# Mutating a minibinder against Mesonia arginyl-tRNA synthetase

The starting design is an 89-residue minibinder that lays its strands against a helix of its target, arginyl-tRNA synthetase from Mesonia, and reaches the neighboring target strands with a loop.

Target sequence, possibly one domain of the enzyme: MLFNVSYRNPKITNTINQTVGLPFTLKERFALKGIGSGKLYINSSSIEIHNLLVLDSYLNVCNIEIRPDGIILGFRSLLESYALIIPYYQLKIYKGKAEEYSIYGNKHFVKIKADSPKIHRFMKKTLALKADHSSSSNQGYY

Starting binder: EDLSKKLKGTTTIKNPFPEGDEVLIAFNLEGKRKVVTVDAEKKGDTADIKVFDKDDKQLDPKKVSKAVKFDPKTNSLTFDAKELLKLIQ

Predicted complex (target, then binder):
Amino acid sequence: MLFNVSYRNPKITNTINQTVGLPFTLKERFALKGIGSGKLYINSSSIEIHNLLVLDSYLNVCNIEIRPDGIILGFRSLLESYALIIPYYQLKIYKGKAEEYSIYGNKHFVKIKADSPKIHRFMKKTLALKADHSSSSNQGYY
Amino acid sequence: EDLSKKLKGTTTIKNPFPEGDEVLIAFNLEGKRKVVTVDAEKKGDTADIKVFDKDDKQLDPKKVSKAVKFDPKTNSLTFDAKELLKLIQ
Repeated sequence: MLFNVSYRNPKITNTINQTVGLPFTLKERFALKGIGSGKLYINSSSIEIHNLLVLDSYLNVCNIEIRPDGIILGFRSLLESYALIIPYYQLKIYKGKAEEYSIYGNKHFVKIKADSPKIHRFMKKTLALKADHSSSSNQGYY
Repeated sequence: EDLSKKLKGTTTIKNPFPEGDEVLIAFNLEGKRKVVTVDAEKKGDTADIKVFDKDDKQLDPKKVSKAVKFDPKTNSLTFDAKELLKLIQ
């Protein structure tokens, strides 16, 4: 699900929280050693995201926040903020190249540059949380 | 089919490299909430296989060959949950 989150909207906020869970508490964030990716450079993306990014092509950056039930991939276009909301059961992360990750949520994807150990650690943490999540224990071999 | 997130016994995944020659998979082992991440890179008829714990520490490379095997004839990876559990103990 892709939202414009530039302006407060309780319906969007409730949908996000119901889809990926409430923000981690400060205690939980400490135990996880942080919940944010920092700045990620986008190499390519699916059409809807790409069309937004080309309006402000000098930035081509995103960030990822981990939630209890999924992730939020945030980016900006012009003066507006967008969020791609991906629950763990829709989340697919592929590493087909040494310095790139592909992040899929249903029909949307972003391919990010992975040029530091910090990014690799964050992606492994995200996959580990997905694997440990209760929805994965009910999925069997899928 | 999504890559397995839950691993019991021995499981084989055919054609596990969806984008290029590398795959990264996290497994919940034997339903015990013991998680490993497997990084496999295909190099012709062999694969470089690394296994990490939940804290991103690489597990003993000498023990990985019993836990994860690449078959170049079928282009498949075979994972043994019990051997992977031994790596994280």

Binder Leu24, Ala26 and Val35 form a nonpolar patch against target Leu127 and Ala128. Around it, binder Asp2, Glu19, Glu22, Asp39 and Asp56 pair with target lysines. All structures and changes in binding described here are computed predictions, unconfirmed by measurement. Each mutant is made from, and compared with, the best design so far, called the working design.

## 1. Phe27Ile

Problem: What happens when an aromatic ring on binder strand 3 gives way to isoleucine?

Solution: Predicted affinity is essentially unchanged, and the starting design stays. Phe27 only grazes target Ala131 and isoleucine makes no lasting contact, so little seems to be at stake.

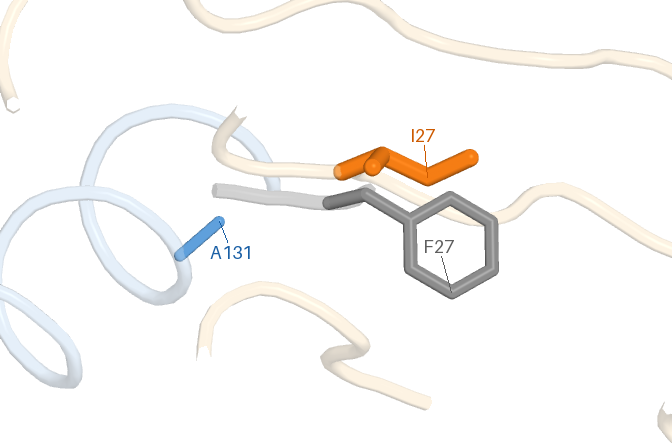
Phe27Ile beside target Ala131, with the old side chain gray, the new one orange and the target blue. Only one of the repeated predictions is pictured each time, with dashes for its possible hydrogen bonds; only those that persist from model to model count as bonds in the text.

## 2. Asp2Val

Problem: How does valine compare with aspartate near the binder's N-terminus?

Solution: The mutant ranks worse and is dropped. Val2 rests against target Lys130 and Ala131, and binder Glu1 gains a backbone hydrogen bond with target Ile93. These apparently do not repay the lost salt bridge to Lys130. Binder Asp56 also leaves target Arg121.

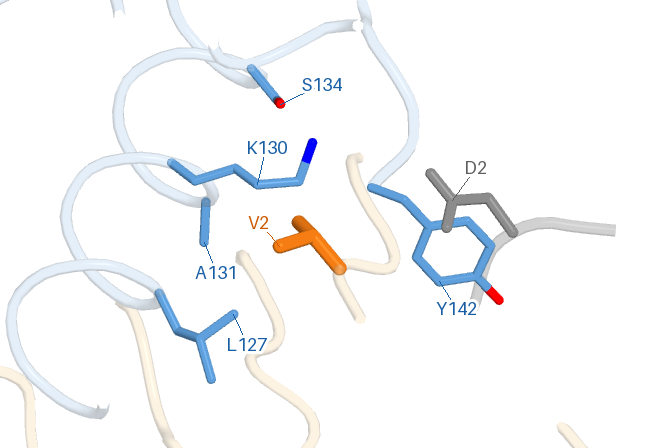
Asp2Val, with the old binder laid onto the new pose, near target Leu127, Lys130, Ala131 and Ser134.

## 3. Val35Gln

Problem: What does a longer, polar side chain do on binder strand 4?

Solution: The modelled interface deteriorates sharply, so valine stays. Val35 lies against target Ala128 and Asp132, whereas the mutant cannot be placed reliably. A compact nonpolar group probably suits the alanine surface better than an amide needing hydrogen-bond partners.

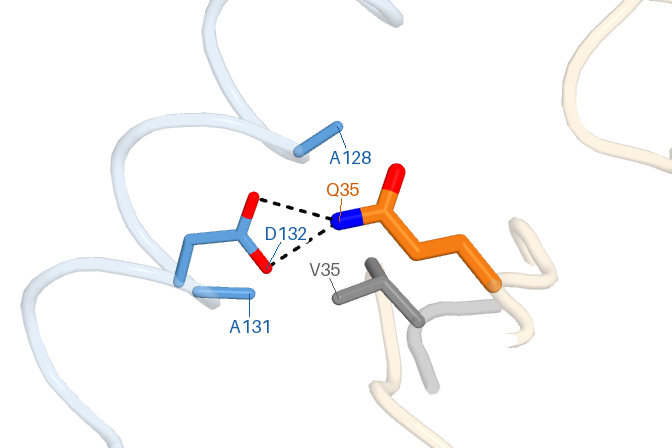
Val35Gln with target Ala128, Ala131 and Asp132.

## 4. Lys32Met

Problem: Does it matter if a lysine in a binder loop becomes methionine?

Solution: Predicted affinity increases, and Lys32Met enters the working design. Neither residue touches the target steadily in this comparison, so contacts do not explain the gain. Removing a positive charge may help against a lysine-rich site.

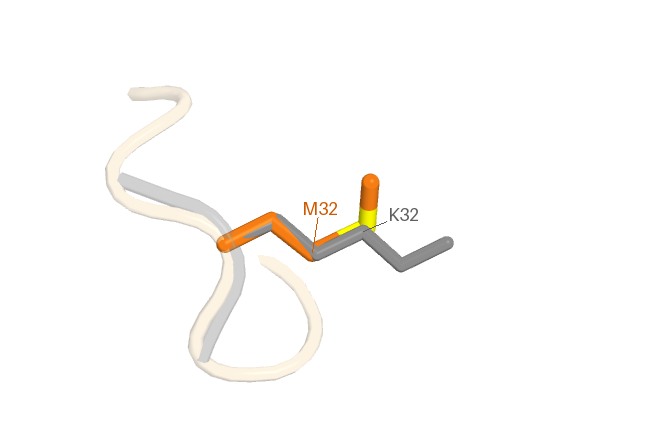
Lys32Met, with no target residue close enough to be drawn.

## 5. Leu24Phe

Problem: What follows from enlarging a nonpolar residue on binder strand 3?

Solution: The mutant is a far poorer predicted binder and is discarded. Leu24 nestles among target Lys95, Tyr101, Lys124 and Leu127, but phenylalanine yields no trustworthy binding arrangement. Its broad, rigid ring may not fit that space.

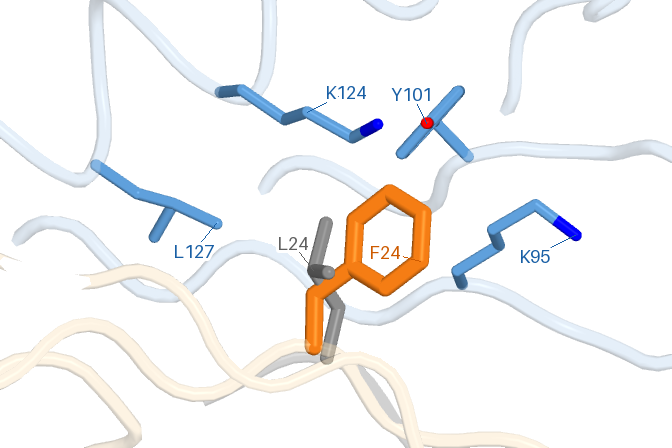
Leu24Phe among target Lys95, Tyr101, Lys124 and Leu127.

## 6. Ala26Tyr/Asn28Glu/Arg33His

Problem: How does the binder respond when strand 3 and the following loop change together?

Solution: It ranks far worse, and none of these mutations is kept. Beforehand, binder Ala26 touches target Leu127, binder Asn28 hydrogen-bonds to the backbone of target Ala131, and binder Arg33 pairs with target Asp132. The mutant has no dependable placement. Crowding by tyrosine or loss of the charge pair could contribute, but the causes cannot be separated.

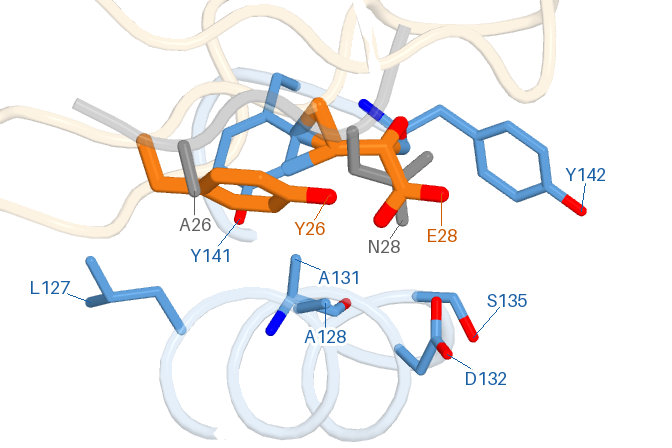
Ala26Tyr/Asn28Glu near target Leu127, Ala128, Ala131 and Asp132.

## 7. Phe27Leu

Problem: What about leucine at binder position 27?

Solution: The mutant ranks about level, so phenylalanine remains. Its glancing contacts with target Ala131 and Tyr142 vanish in the mutant, and binder Thr11 leaves Tyr142, while binder Asn28 and Thr37 engage target Ser135 and Lys124, respectively. Position 27 appears tolerant of different large nonpolar residues.

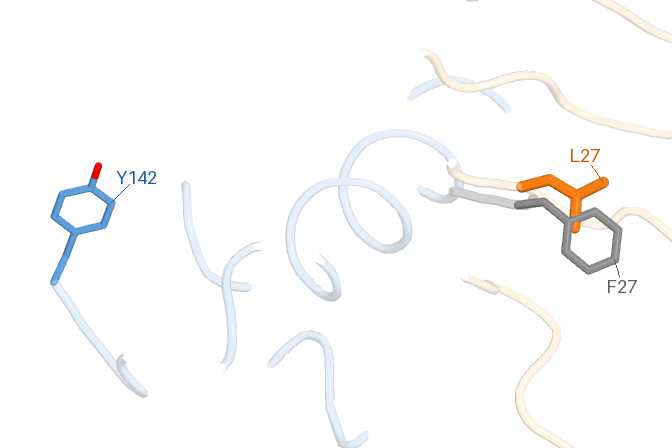
Phe27Leu with target Tyr142.

## 8. Thr37His

Problem: What does histidine do in place of threonine on binder strand 4?

Solution: The modelled interface improves, and Thr37His is carried forward. Threonine merely brushes target Lys124, whereas histidine lies against both Lys124 and Ala128, suggesting that the ring spans a gap. Elsewhere, binder Glu22 gains contact with target Lys97 and Ala98, binder Asn28 trades its hydrogen bond to target Ala131 for packing, and binder Val35 leaves target Asp132.

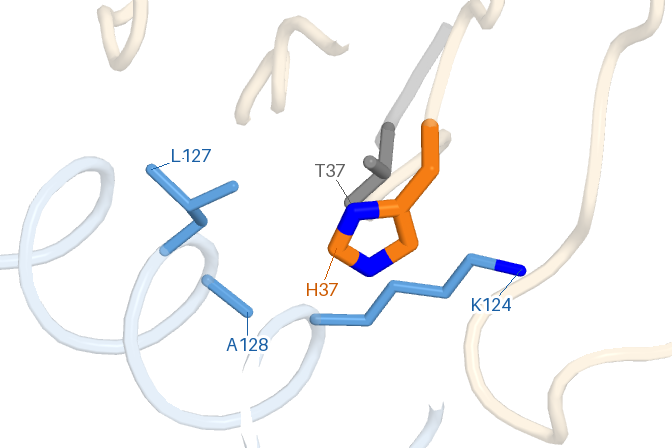
Thr37His with target Lys124, Leu127 and Ala128.

## 9. His37Gln

Problem: How does glutamine fare at the same binder position?

Solution: Predicted affinity decreases, so histidine stays. Gln37 still touches target Lys124 and hydrogen-bonds to its backbone, but loses target Ala128, while binder Asn28 stops packing against target Ala131. A flat ring may cover this helix better than a flexible amide.

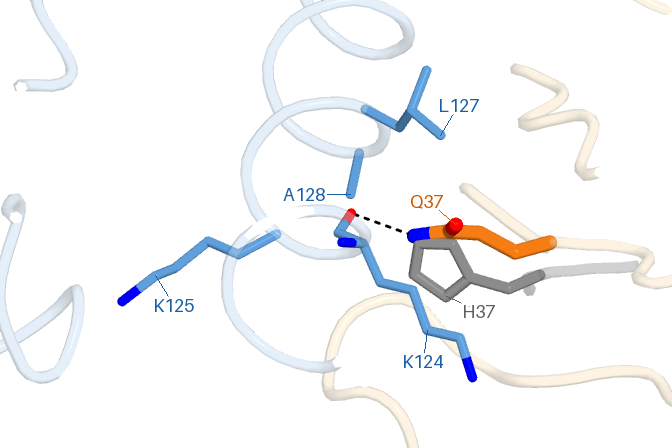
His37Gln with target Lys124, Lys125, Leu127 and Ala128.

## 10. Lys5Met/Glu22Met/Asp39Glu

Problem: What comes of placing methionines on binder strands 1 and 3 while lengthening an acid on strand 4?

Solution: The combination is computed to be favorable and joins the working design. Binder Met22 gives up glutamate's salt bridge to target Lys95 and hydrogen bond to target Ala98. It keeps the backbone bond with target Gly96, and its packing along Lys95, Gly96 and Lys97 now extends to Ala98. Binder Glu39 preserves its own position's salt bridge to Lys95, Met5 skims target Ala131 as lysine does, and binder Lys6 gains contact with target Asp132. Better coverage of the target loop is a plausible reason, but no single mutation can be credited.

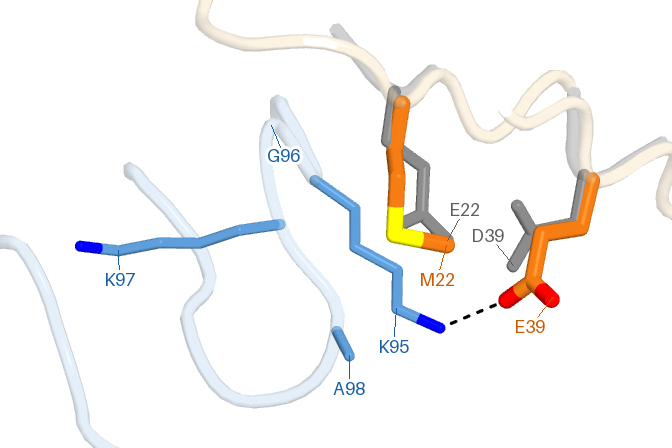
Glu22Met/Asp39Glu with target Lys95, Gly96, Lys97 and Ala98.

## 11. Glu19Gln

Problem: What if a binder loop residue keeps its shape but becomes neutral?

Solution: Predicted affinity decreases steeply, and the mutation is rejected. Glutamine retains the packing against target Tyr94 and Tyr104 and the hydrogen bonds to target Ser102 and Tyr104, but loses the salt bridge to target Lys111. With so much preserved, charge is the likely difference.

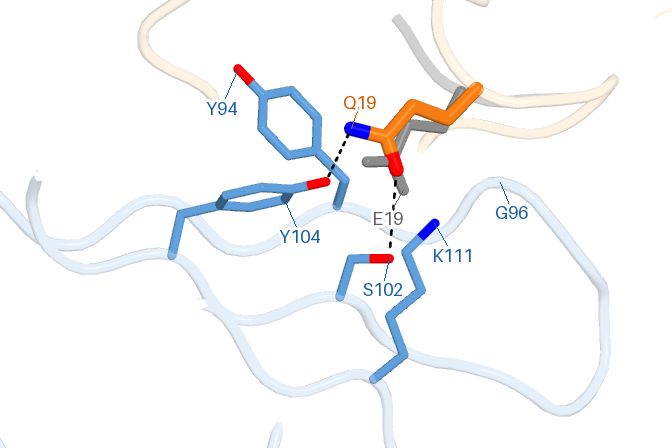
Glu19Gln with target Tyr94, Ser102, Tyr104 and Lys111.

## 12. Asp21Leu/Leu24Gln/His37Glu

Problem: What happens when a binder loop becomes more nonpolar and strands 3 and 4 more polar?

Solution: The mutant ranks far worse and is set aside. In the working design, binder Asp21 shares a backbone hydrogen bond with target Gly96, Leu24 occupies its pocket, and His37 meets target Lys124. No convincing complex emerges for the mutant. Burying an amide at position 24 may be costly, though the other mutations could matter as much.

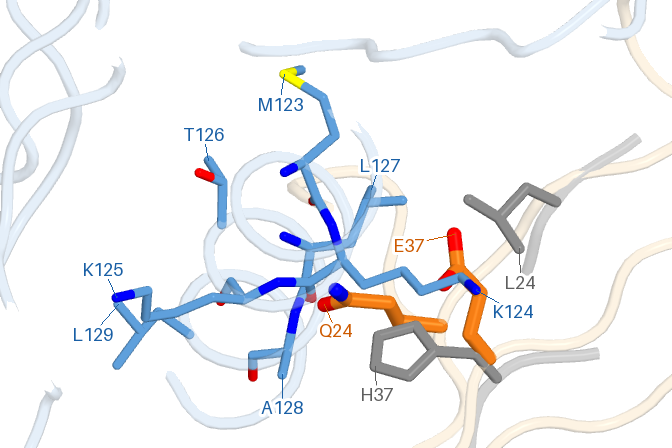
Leu24Gln/His37Glu, with the mutant laid onto the earlier design's pose, near target Lys124, Leu127 and Ala128.

## 13. Ser4Thr

Problem: What does an extra methyl group do on binder strand 1?

Solution: It is computed to be strongly unfavorable, so serine stays. Ser4 hydrogen-bonds to the backbone of target Leu127 and Ala131. Threonine touches both residues and target Lys130 but makes neither bond, perhaps because its methyl displaces the hydroxyl. Binder Met32, which by now rests against target Ala128 and Leu129, loses those contacts too.

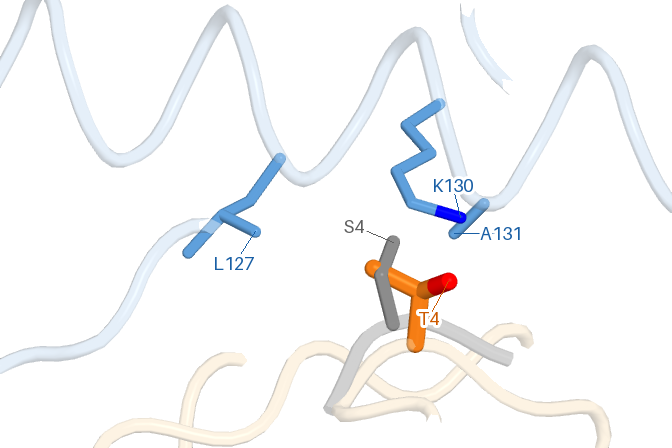
Ser4Thr with target Leu127, Lys130 and Ala131.

## 14. Pro18Gly/Gly20Val/Met22Thr

Problem: How does the binder take changes to strand 3 and the loop leading into it?

Solution: It becomes a much poorer predicted binder, and the working design stands. Binder Pro18 ordinarily rests on target Tyr94, binder Gly20 grazes target Gly96, and Met22 lines that target loop. The mutant's position is too uncertain to assign contacts. Replacing proline and glycine may reshape the binder loop, but no mutation is tested alone.

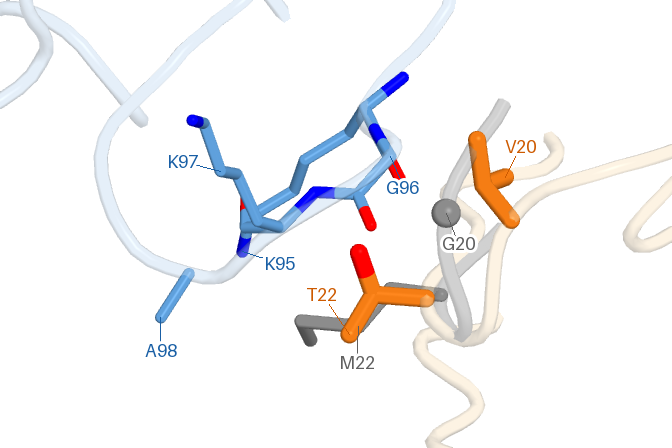
Gly20Val/Met22Thr, with the mutant laid onto the earlier design's pose, near target Lys95, Gly96, Lys97 and Ala98.

## 15. Asp55Phe

Problem: What results from exchanging an acid in a binder loop for an aromatic ring?

Solution: The mutant ranks far worse and is not kept. Neither residue holds a steady target contact, and binder Lys6 even gains one with target Ser135, so the contacts leave this unexplained. Losing negative charge near a basic surface is one possibility.

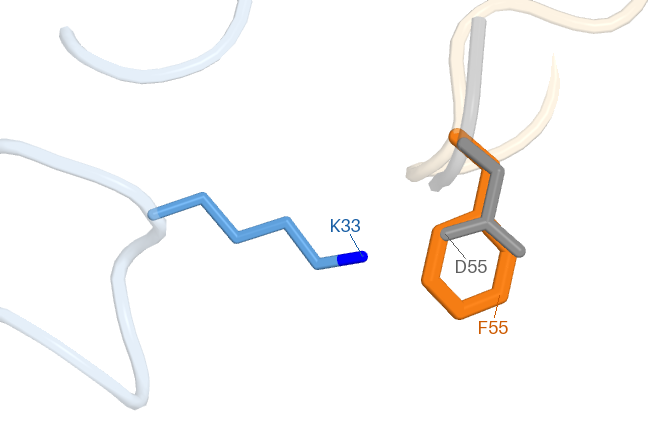
Asp55Phe with target Lys33.

## 16. Asp56Thr

Problem: What does threonine do at the next position in that binder loop?

Solution: The modelled interface deteriorates greatly, and aspartate stays. Threonine still touches target Arg121 and Lys124 but cannot form the salt bridge to Lys124, which probably accounts for much of the loss. Other contacts shift both ways: binder Phe52 gains target Lys124, while binder Ser4 loses its hydrogen bond to target Leu127.

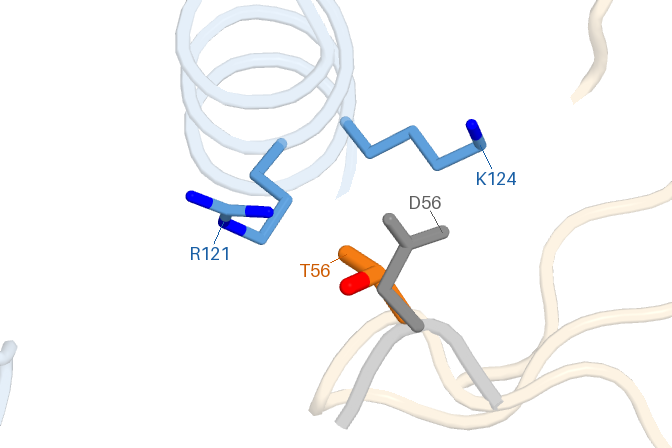
Asp56Thr with target Arg121 and Lys124.

## 17. Leu24Phe

Problem: How does phenylalanine fare at binder position 24 now that Met22, His37 and Glu39 are present?

Solution: Predicted affinity again decreases sharply, and leucine is retained. Leu24 still sits among target Lys95, Tyr101, Lys124 and Leu127, and the mutant again lacks a reliable placement. The same result in both backgrounds suggests a limit set by the pocket's shape.

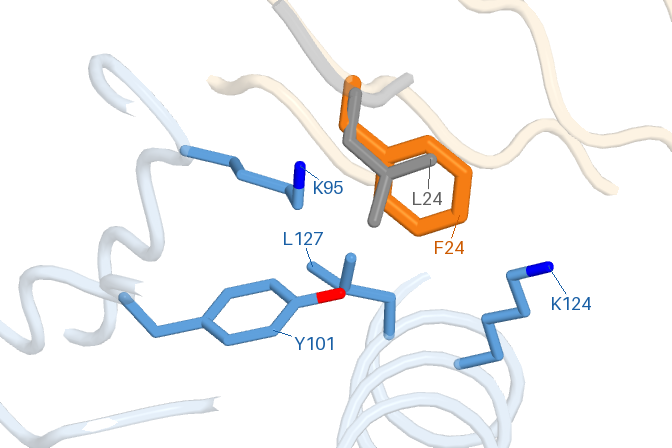
Leu24Phe with target Lys95, Tyr101, Lys124 and Leu127.

## What this target wants from a binder

The best design overall is mutant 10, which carries Lys5Met/Glu22Met/Lys32Met/Thr37His/Asp39Glu. It ranks far better than the starting design, and its interface is predicted with confidence.

Final binder: EDLSMKLKGTTTIKNPFPEGDMVLIAFNLEGMRKVVHVEAEKKGDTADIKVFDKDDKQLDPKKVSKAVKFDPKTNSLTFDAKELLKLIQ

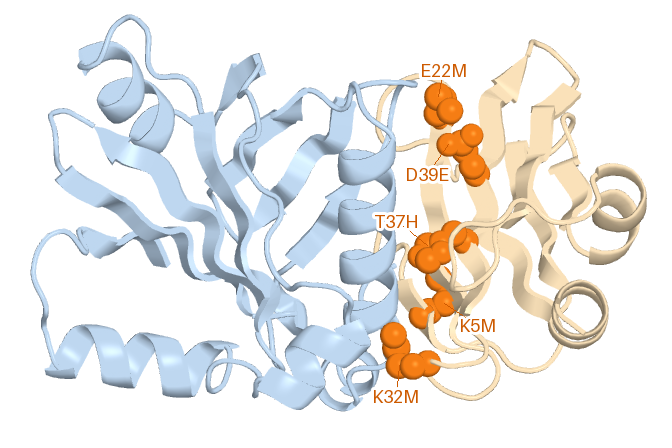
The whole final complex, with the target pale blue, the binder pale orange and the side chains that differ from the start as orange spheres.

At the center, the predictions favor nonpolar side chains of modest size: binder Leu24 in the pocket by target Tyr101 and Leu127, and binder Val35 on target Ala128. Along that helix, they prefer binder Ser4 for its hydrogen bonds to the target backbone, histidine over threonine or glutamine at binder position 37, and methionine over lysine at 32.

Around the center, they favor acids facing target lysines: binder Asp2 with Lys130, binder Glu19 with Lys111, and binder Asp56 with Lys124. Binder Met22 and Glu39, both at target Lys95, are supported only as part of a combination.

The predictions argue against neutralizing binder Asp2, Glu19 or Asp56, placing phenylalanine at 24 or 55, putting glutamine at 35, or branching the side chain at 4. In these models, keeping or adding packing often fails to make up for a well-placed charge or hydrogen bond.